Nanobody mutations against a bacterial cytoplasmic protein

A tyrosine on a loop, right beside a cysteine, was the landmark of this site. The target was a bacterial cytoplasmic protein, possibly just one domain of it, and the binder was a nanobody (VHH). All structures and outcomes here came from computation, with no affinity actually measured.

Target sequence: MDKYDLTAAHEAARFNRDVLEKNSKCGCFYCLKIFSPAEIEEWCPEQDEDEEVTAICPYCGIDAILPESADYPLTDEFLGAMQERWF

Starting nanobody: QVQLVESGGGLVQAGGSLRLSCAASGSSSIPNLMGWYRQAPGKQREVVATSISNGLTNYADSVKGRFTISRDNDKNTVDLQMNNLKPEDTADYYCRALNARRLSDHEDYWGQGTQVTVSS

Predicted complex (target, then binder):
């Protein structure tokens, strides 16, 4: 776990609509579900912008969705470490 | 404020069972996620099991099929039934209550921990 940058991964939870629409897998680091981005039904705007750019988890309602990335594994262990660090 | 009181830890032989219990108290607090975490000597703390008020649960792979989390929203308690215990389950076990609306808006509470020792 020490080899992954949890701060950098946190940034992937925002402004992630374009990336998620191209991914086949994502994970929520609040509820720890790993699932298909096709299940995402709700998106929210950021910083007073009207454009809905950030995913909301369909299972728990929290905006803590990580897309696929070469920089971190989408595993229960990694999502659990993110939950502990950021929540 | 939420306070967490854990109970149920102790010494047990391998193959045995223990039930941990955690009660959350606070007059206006209703945490939406409660869970159990553990830390073995020399290791990082890890998630064991979580339960969200909507019924969603998660388990670490290492405990699936052996541990069961259960939650009573009326009493604000969360229990962990630990069956078929192994020496590798030896750790301090911590209750956590995590109330969140968004990633940027959350409250996090931890209990003091209860020791579980599994002898072979």
């Amino acid at each position: 776990m020490d080899k992954y940058d949890l701060t950098a991964a946190h940034e992937a939870a925002r402004f992630n609509r374009d990336v998620l629409e191209k991914n086949s897998k994502c994970g929520c680091f609040y509820c720890l579900k790993i699932f298909s981005p096709a299940e995402i039904e709700e998106w929210c705007p950021e910083q007073d912008e009207d454009e809905e750019v950030t995913a909301i988890c369909p299972y728990c309602g929290i905006d803590a969705i990580l897309p696929e990335s070469a920089d971190y594994p989408l595993t229960d262990e990694f999502l659990g470490a993110m939950q502990e660090r950021w929540f | 404020q939420v306070q967490l009181v854990e109970s149920g830890g102790g010494l047990v032989q391998a193959g045995g069972s223990l039930r941990l219990s955690c009660a959350a108290s606070g007059s206006s607090s209703i945490p939406n996620l409660m869970g159990w975490y553990r830390q073995a000597p020399g290791k990082q703390r890890e998630v064991v099991a979580t339960s969200i008020s909507n019924g969603l649960t998660n388990y670490a792979d290492s405990v699936k099929g052996r541990f069961t989390i259960s939650r009573d929203n009326d009493k604000n308690t969360v229990d962990l039934q630990m069956n078929n215990l192994k020496p590798e389950d030896t750790a301090d076990y911590y209750c956590r209550a995590l109330n969140a609306r968004r990633l940027s808006d959350h409250e996090d509470y931890w209990g003091q921990g209860t020791q579980v020792t599994v002898s072979s």

Numbering ran straight along each chain, without an antibody numbering scheme. The tyrosine was target Y30, and the starting nanobody contacted it with all three CDRs. CDR2 also met target C31, L32 and Y59, while CDR3 reached H10, F29, D63 and the last residue of the chain, F87. The framework met the helix carrying target Q83 and E84. Every mutation below was in the binder, and each mutant was built on, and compared with, the best design so far.

1. All told, the I52->Y mutant was predicted to bind the target more weakly. In CDR2, I52 had rested against target Y30 and C31. With tyrosine there, the complex could not be modelled reliably, so there were no new contacts to explain the loss. The starting design stayed in place.

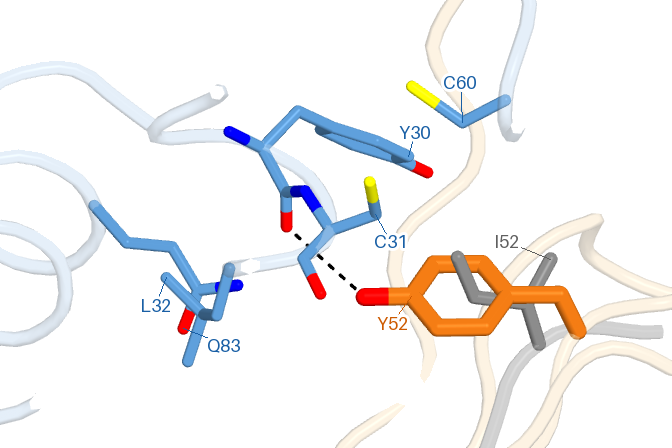
Binder I52->Y near target Y30, C31 and Q83, with the old side chain in gray, the new one in orange and target residues in blue. Only one of the repeated predictions is pictured each time, with dashes for its possible hydrogen bonds; the text follows the consensus of the predictions, so the two can differ.

2. Bearing the L98->V mutation, the binder was predicted to bind more strongly. This CDR3 leucine had touched target Y30 and F87 and made a backbone hydrogen bond to Y30. Valine kept both rings as neighbors but lost the hydrogen bond, so the contacts did not explain the gain. Perhaps a shorter, beta-branched side chain suited the start of the loop. V98 was carried forward.

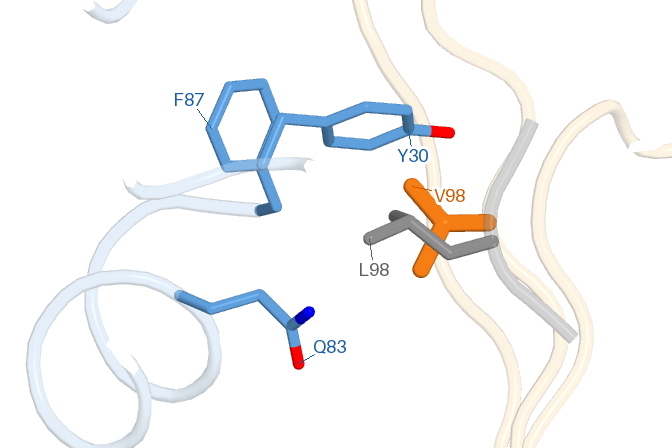
L98->V beside target Y30, Q83 and F87.

3. Predicted affinity following R101->Y turned out lower. In CDR3, R101 had only grazed target G61 and I62, whereas tyrosine lay against target C44 and I56 and made a backbone-to-backbone hydrogen bond with D63. However, the nanobody shifted. Binder N32 and L33 left target Y30 for G61 and C60, and binder Y37 lost its hydrogen bond to Q83. The new contacts apparently did not repay those losses, and the mutation was dropped.

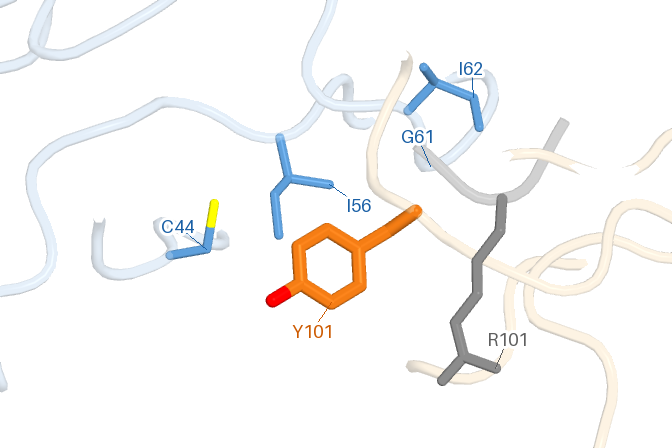
R101->Y with target C44, I56, G61 and I62.

4. Mutant L33->F, modelled against the target, showed a large loss in affinity. The CDR1 leucine had leaned on target Y30, and phenylalanine reached Q83 as well. Again the binder moved, this time breaking framework contacts: Y37 with target Q83, V47 with target L32, and the R45 salt bridge to target E84. That displacement probably mattered more than the ring itself. L33 stayed.

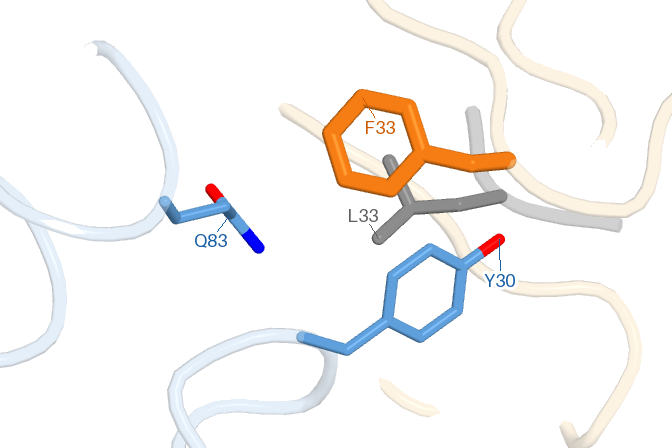
L33->F next to target Y30 and Q83.

5. The R101->L and R102->F double mutant was predicted to bind far more weakly. R101 had contributed little direct contact, but R102 had formed salt bridges with target E46 and D63. No trustworthy placement emerged for the mutant. Putting two hydrophobic side chains in place of positive charges near an acidic patch was a plausible cause, though the blame could not be divided. Both arginines stayed.

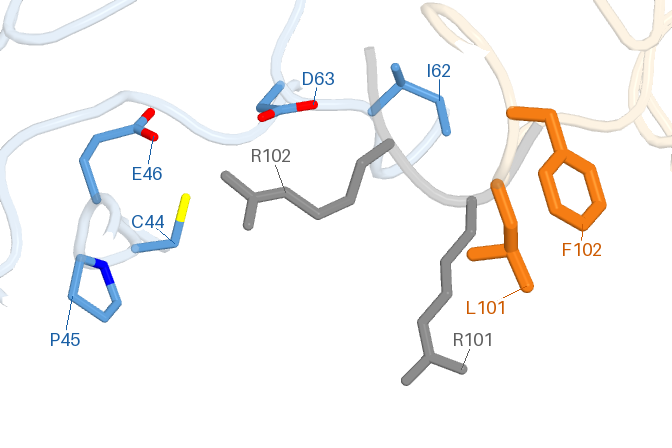
R101->L and R102->F laid onto the earlier design's pose, near target E46, I62 and D63.

6. Bearing N58->L and H106->I, the binder was expected to bind much less strongly. N58 in CDR2 had touched target L32. H106 in CDR3 had sat against target F87 and hydrogen bonded to the W86 backbone, which an isoleucine side chain cannot do. The mutant's binding position was too uncertain to show which mutation hurt, and neither was kept.

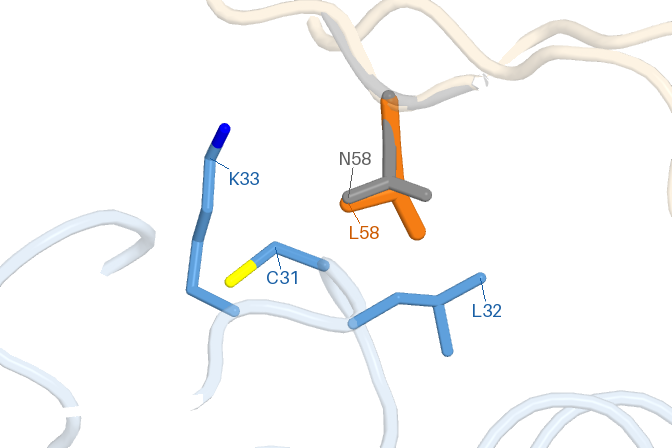
N58->L laid onto the earlier design's pose, near target C31, L32 and K33.

7. Computed affinity following N58->Y turned out much higher. Asparagine had met only target L32, while tyrosine kept that contact and extended to D76. The likely advantage was a broad ring to cover the hydrophobic leucine, with a polar tip comfortable near the aspartate. This mutant, carrying Y58 and V98, became the best design so far.

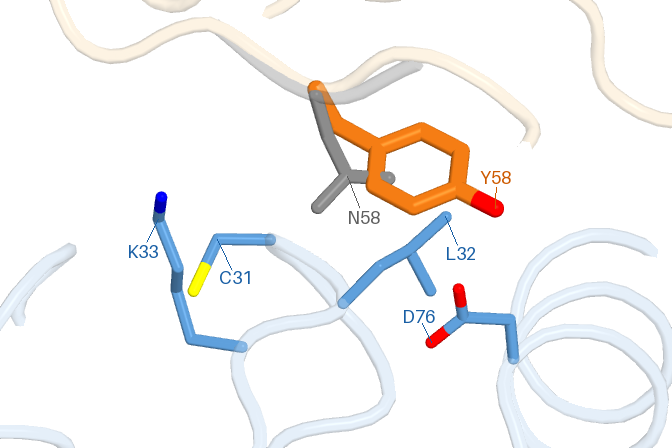
N58->Y beside target L32, K33 and D76.

8. The mutant combining V98->L and L103->I showed a large predicted loss in affinity. V98 had by then been touching only target Y30, and leucine restored the F87 contact and the backbone hydrogen bond to Y30. Further along CDR3, L103 had nestled among target H10, F29, D63 and F87. Isoleucine traded H10 for A64, and binder N32 also lost some contact with Y30. Leucine at 98 had already fared worse than valine, so I103 could not be blamed alone. Both were discarded.

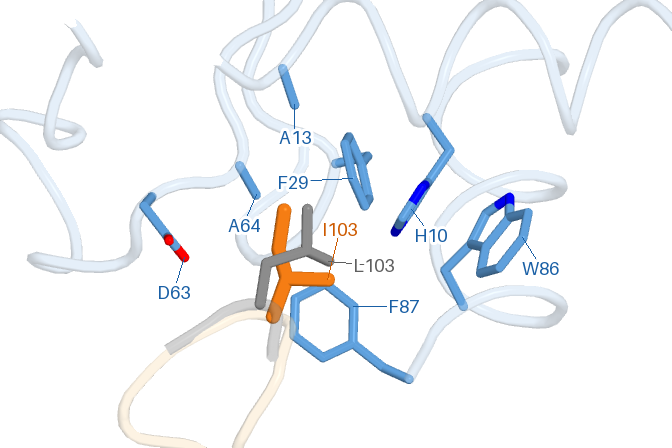
L103->I among target H10, F29, D63, A64 and F87.

9. All told, I52->Y, now alongside Y58 and V98, was predicted to make binding far weaker. This time the contacts could be read. Tyrosine lay against target Y30 and C31 as isoleucine had, and added hydrogen bonds to the Y30 backbone and to Q83. These looked favorable and did not account for the result. I52 was retained.

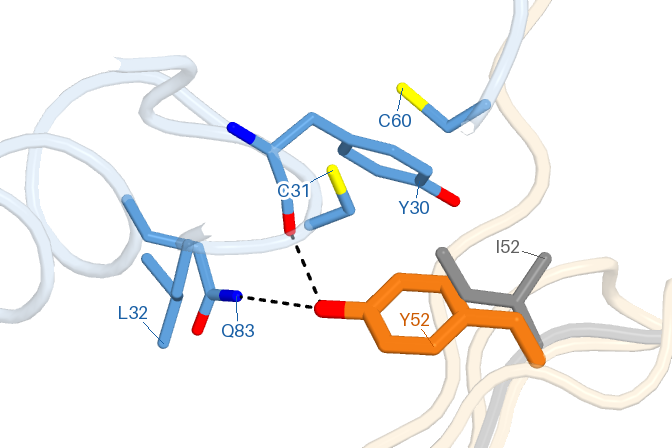
I52->Y with target Y30, C31, L32 and Q83.

10. Bearing I52->F and L103->N, the binder was predicted to hold the target much less strongly. Phenylalanine touched the same target Y30 and C31 as isoleucine. N103 gained hydrogen bonds to target H10 and the D63 backbone but lost leucine's contact with F29. A polar amide may have been a poor filler for that partly aromatic hollow, although the two effects were not separated. Neither mutation was kept.

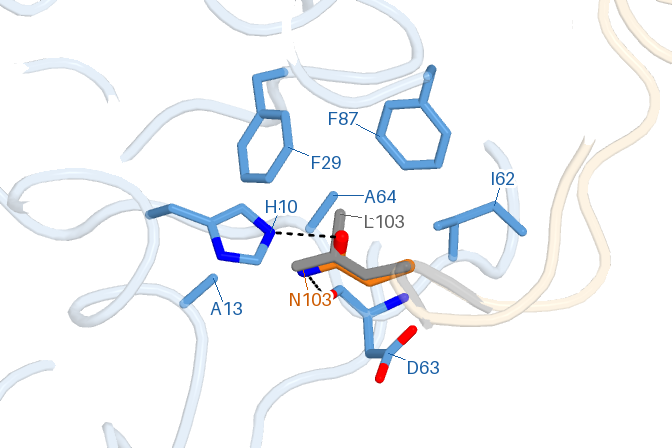
L103->N among target H10, F29, D63 and F87.

11. Predicted affinity following I52->Y together with D108->S turned out higher. Y52 again added hydrogen bonds to the target Y30 backbone and Q83. In CDR3, D108 had pressed against target F87, while serine hardly reached it. Binder V47 picked up target G80, and binder L56 let go of K33. Only S108 distinguished this from mutant 9, so it made the difference in the presence of Y52. One possible reason was the removal of a negative charge near the terminal carboxylate of F87, but D108->S was never tried without Y52. Both mutations went into the best design so far.

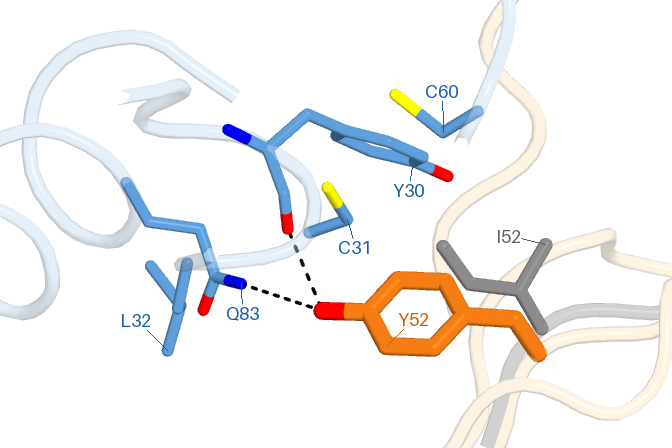
I52->Y beside target Y30, C31, C60 and Q83.

12. The mutant with A100->F and H106->W showed a steep drop in computed affinity. A100 had been tucked against target Y30 and F87, and H106 had touched F87 while hydrogen bonding to the W86 backbone. The model could not settle on a convincing complex. Two enlarged CDR3 side chains might have crowded F87, but neither was tested alone. Both were dropped.

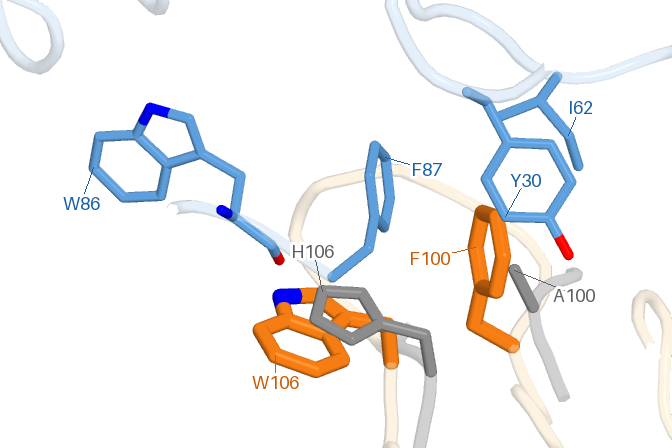
A100->F and H106->W near target Y30, W86 and F87.

13. All told, the L33->F mutant of this newer design was predicted to bind about the same. Phenylalanine again added target Q83 to leucine's Y30 contact. Binder Y37 gained a hydrogen bond to the target E84 backbone, V98 touched F87, and R102 formed a salt bridge with E46. In exchange, binder R96 lost its bond to Q83, V47 left G80, and N32 loosened against Y30. These changes seemed to cancel, and the contrast with mutant 4 suggested that tolerance for the ring depended on the surrounding sequence. L33 stayed.

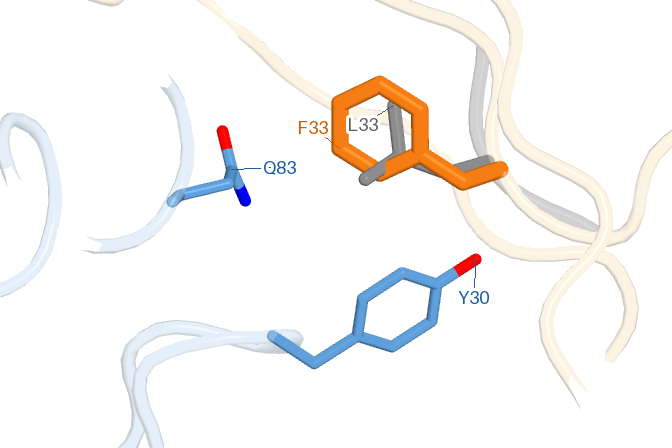
L33->F with target Y30 and Q83.

14. Bearing Y52->T and R102->K, the binder was expected to bind far less strongly. Lysine preserved arginine's salt bridge to target D63. Threonine only brushed target C31, giving up Y30 and both of tyrosine's hydrogen bonds. In the framework, R45 and W110 no longer lay against target E84, and V47 left G80. The visible losses pointed more toward position 52, without clearing the lysine. Neither was carried forward.

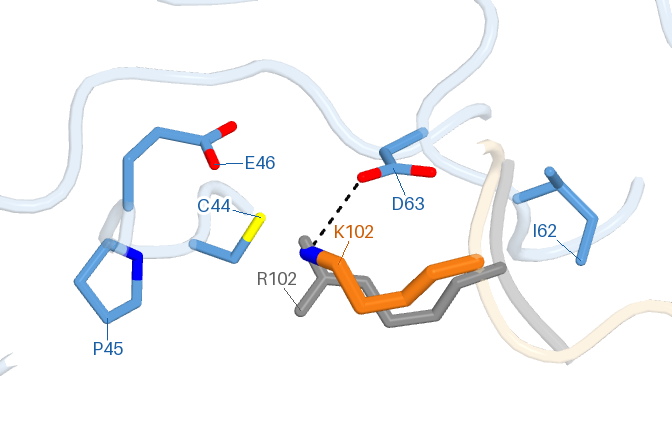
R102->K near target E46, I62 and D63.

15. Modelled affinity following Y58->R turned out much lower. Tyrosine had covered target L32 and D76. Arginine still touched L32, hydrogen bonded to its backbone and formed a salt bridge with D76, while binder V47 lost target G80. Charged groups are costly to strip of water, and the salt bridge was probably a poor substitute for the ring's broad, rigid surface. Y58 stayed.

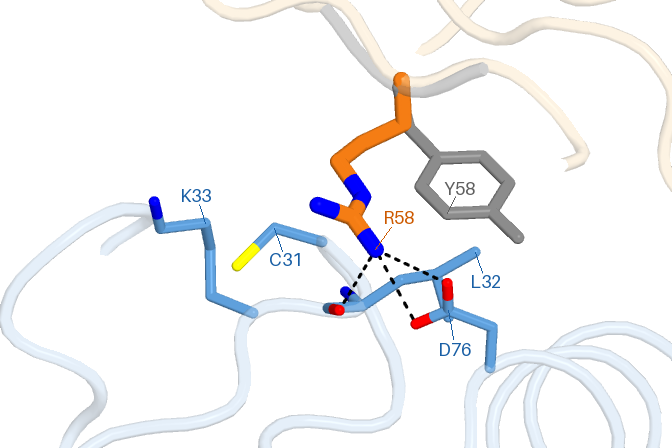
Y58->R beside target L32, K33 and D76.

16. Mutant N32->T showed essentially no change in predicted affinity. The CDR1 asparagine had both rested against target Y30 and hydrogen bonded to it. Threonine kept a hydrogen bond with less close contact, and neighboring L33 gained a backbone hydrogen bond to Y30. Either small polar side chain seemed adequate, and N32 was left in place.

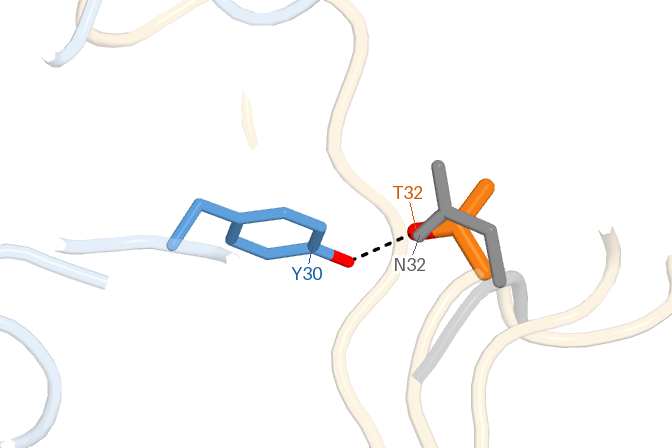
N32->T next to target Y30.

17. The V98->L and N99->L double mutant was predicted to bind far more weakly. L98 added target F87 to valine's Y30 contact, and neither residue at 99 engaged the target consistently. Binder N32 lost its hold on Y30, hydrogen bond included, and V47 left G80. This fitted the earlier preference for valine at 98, though N99->L could also have altered the loop. Both were dropped.

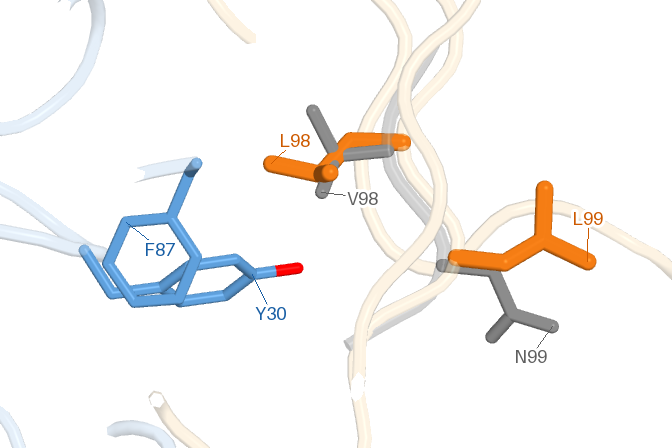
V98->L and N99->L with target Y30 and F87.

18. Bearing A100->N and L103->P, the binder was predicted to bind much less strongly. Asparagine only skimmed target Y30 and F87, where alanine had fitted closely. Proline kept F87 but lost leucine's contacts with target H10, F29 and D63, including the backbone hydrogen bond. That made chemical sense, since proline has no backbone NH and restricts loop shape. Binder V98 traded Y30 for F87, R101 picked up I62, and framework contacts with E84 and G80 thinned. Either mutation could have contributed, and neither was kept.

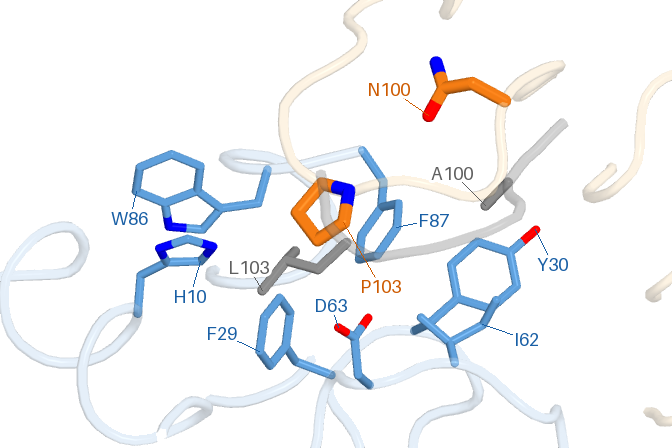
A100->N and L103->P near target H10, F29, Y30, D63 and F87.

The best design overall was mutant 11, which carried I52->Y, N58->Y, L98->V and D108->S. It was predicted to bind far more strongly than the starting nanobody, and its interface was modelled with confidence.

Final nanobody: QVQLVESGGGLVQAGGSLRLSCAASGSSSIPNLMGWYRQAPGKQREVVATSYSNGLTYYADSVKGRFTISRDNDKNTVDLQMNNLKPEDTADYYCRAVNARRLSDHESYWGQGTQVTVSS

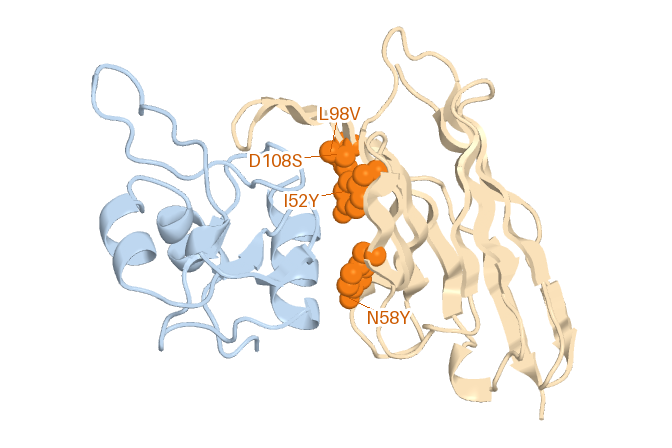
The whole final complex, with the target in pale blue, the binder in pale orange and the side chains that differ from the start as orange spheres.

So what did this target want? The predictions favored a close fit around target Y30 and F87, with a small polar residue at binder 32, leucine at 33, valine at 98 and alanine at 100. They favored tyrosine at 58 over target L32 and D76, the clearest gain from a single mutation. Tyrosine at 52, linking target Y30 and Q83, was favored only together with serine at 108.

The best models also kept binder L103 among target H10, F29 and F87, a positive charge at 102 facing D63, and H106 bonded to the W86 backbone. Those positions were only changed in pairs, so their individual importance was less certain. Binder Y37, R96, R45 and W110, never varied, held target Q83 and E84.

The predictions argued against arginine at 58, leucine at 98, tyrosine at 101 and paired bulky replacements in CDR3. Above all, they disfavored gaining a local contact at the price of moving the nanobody off target Y30, Q83 or E84.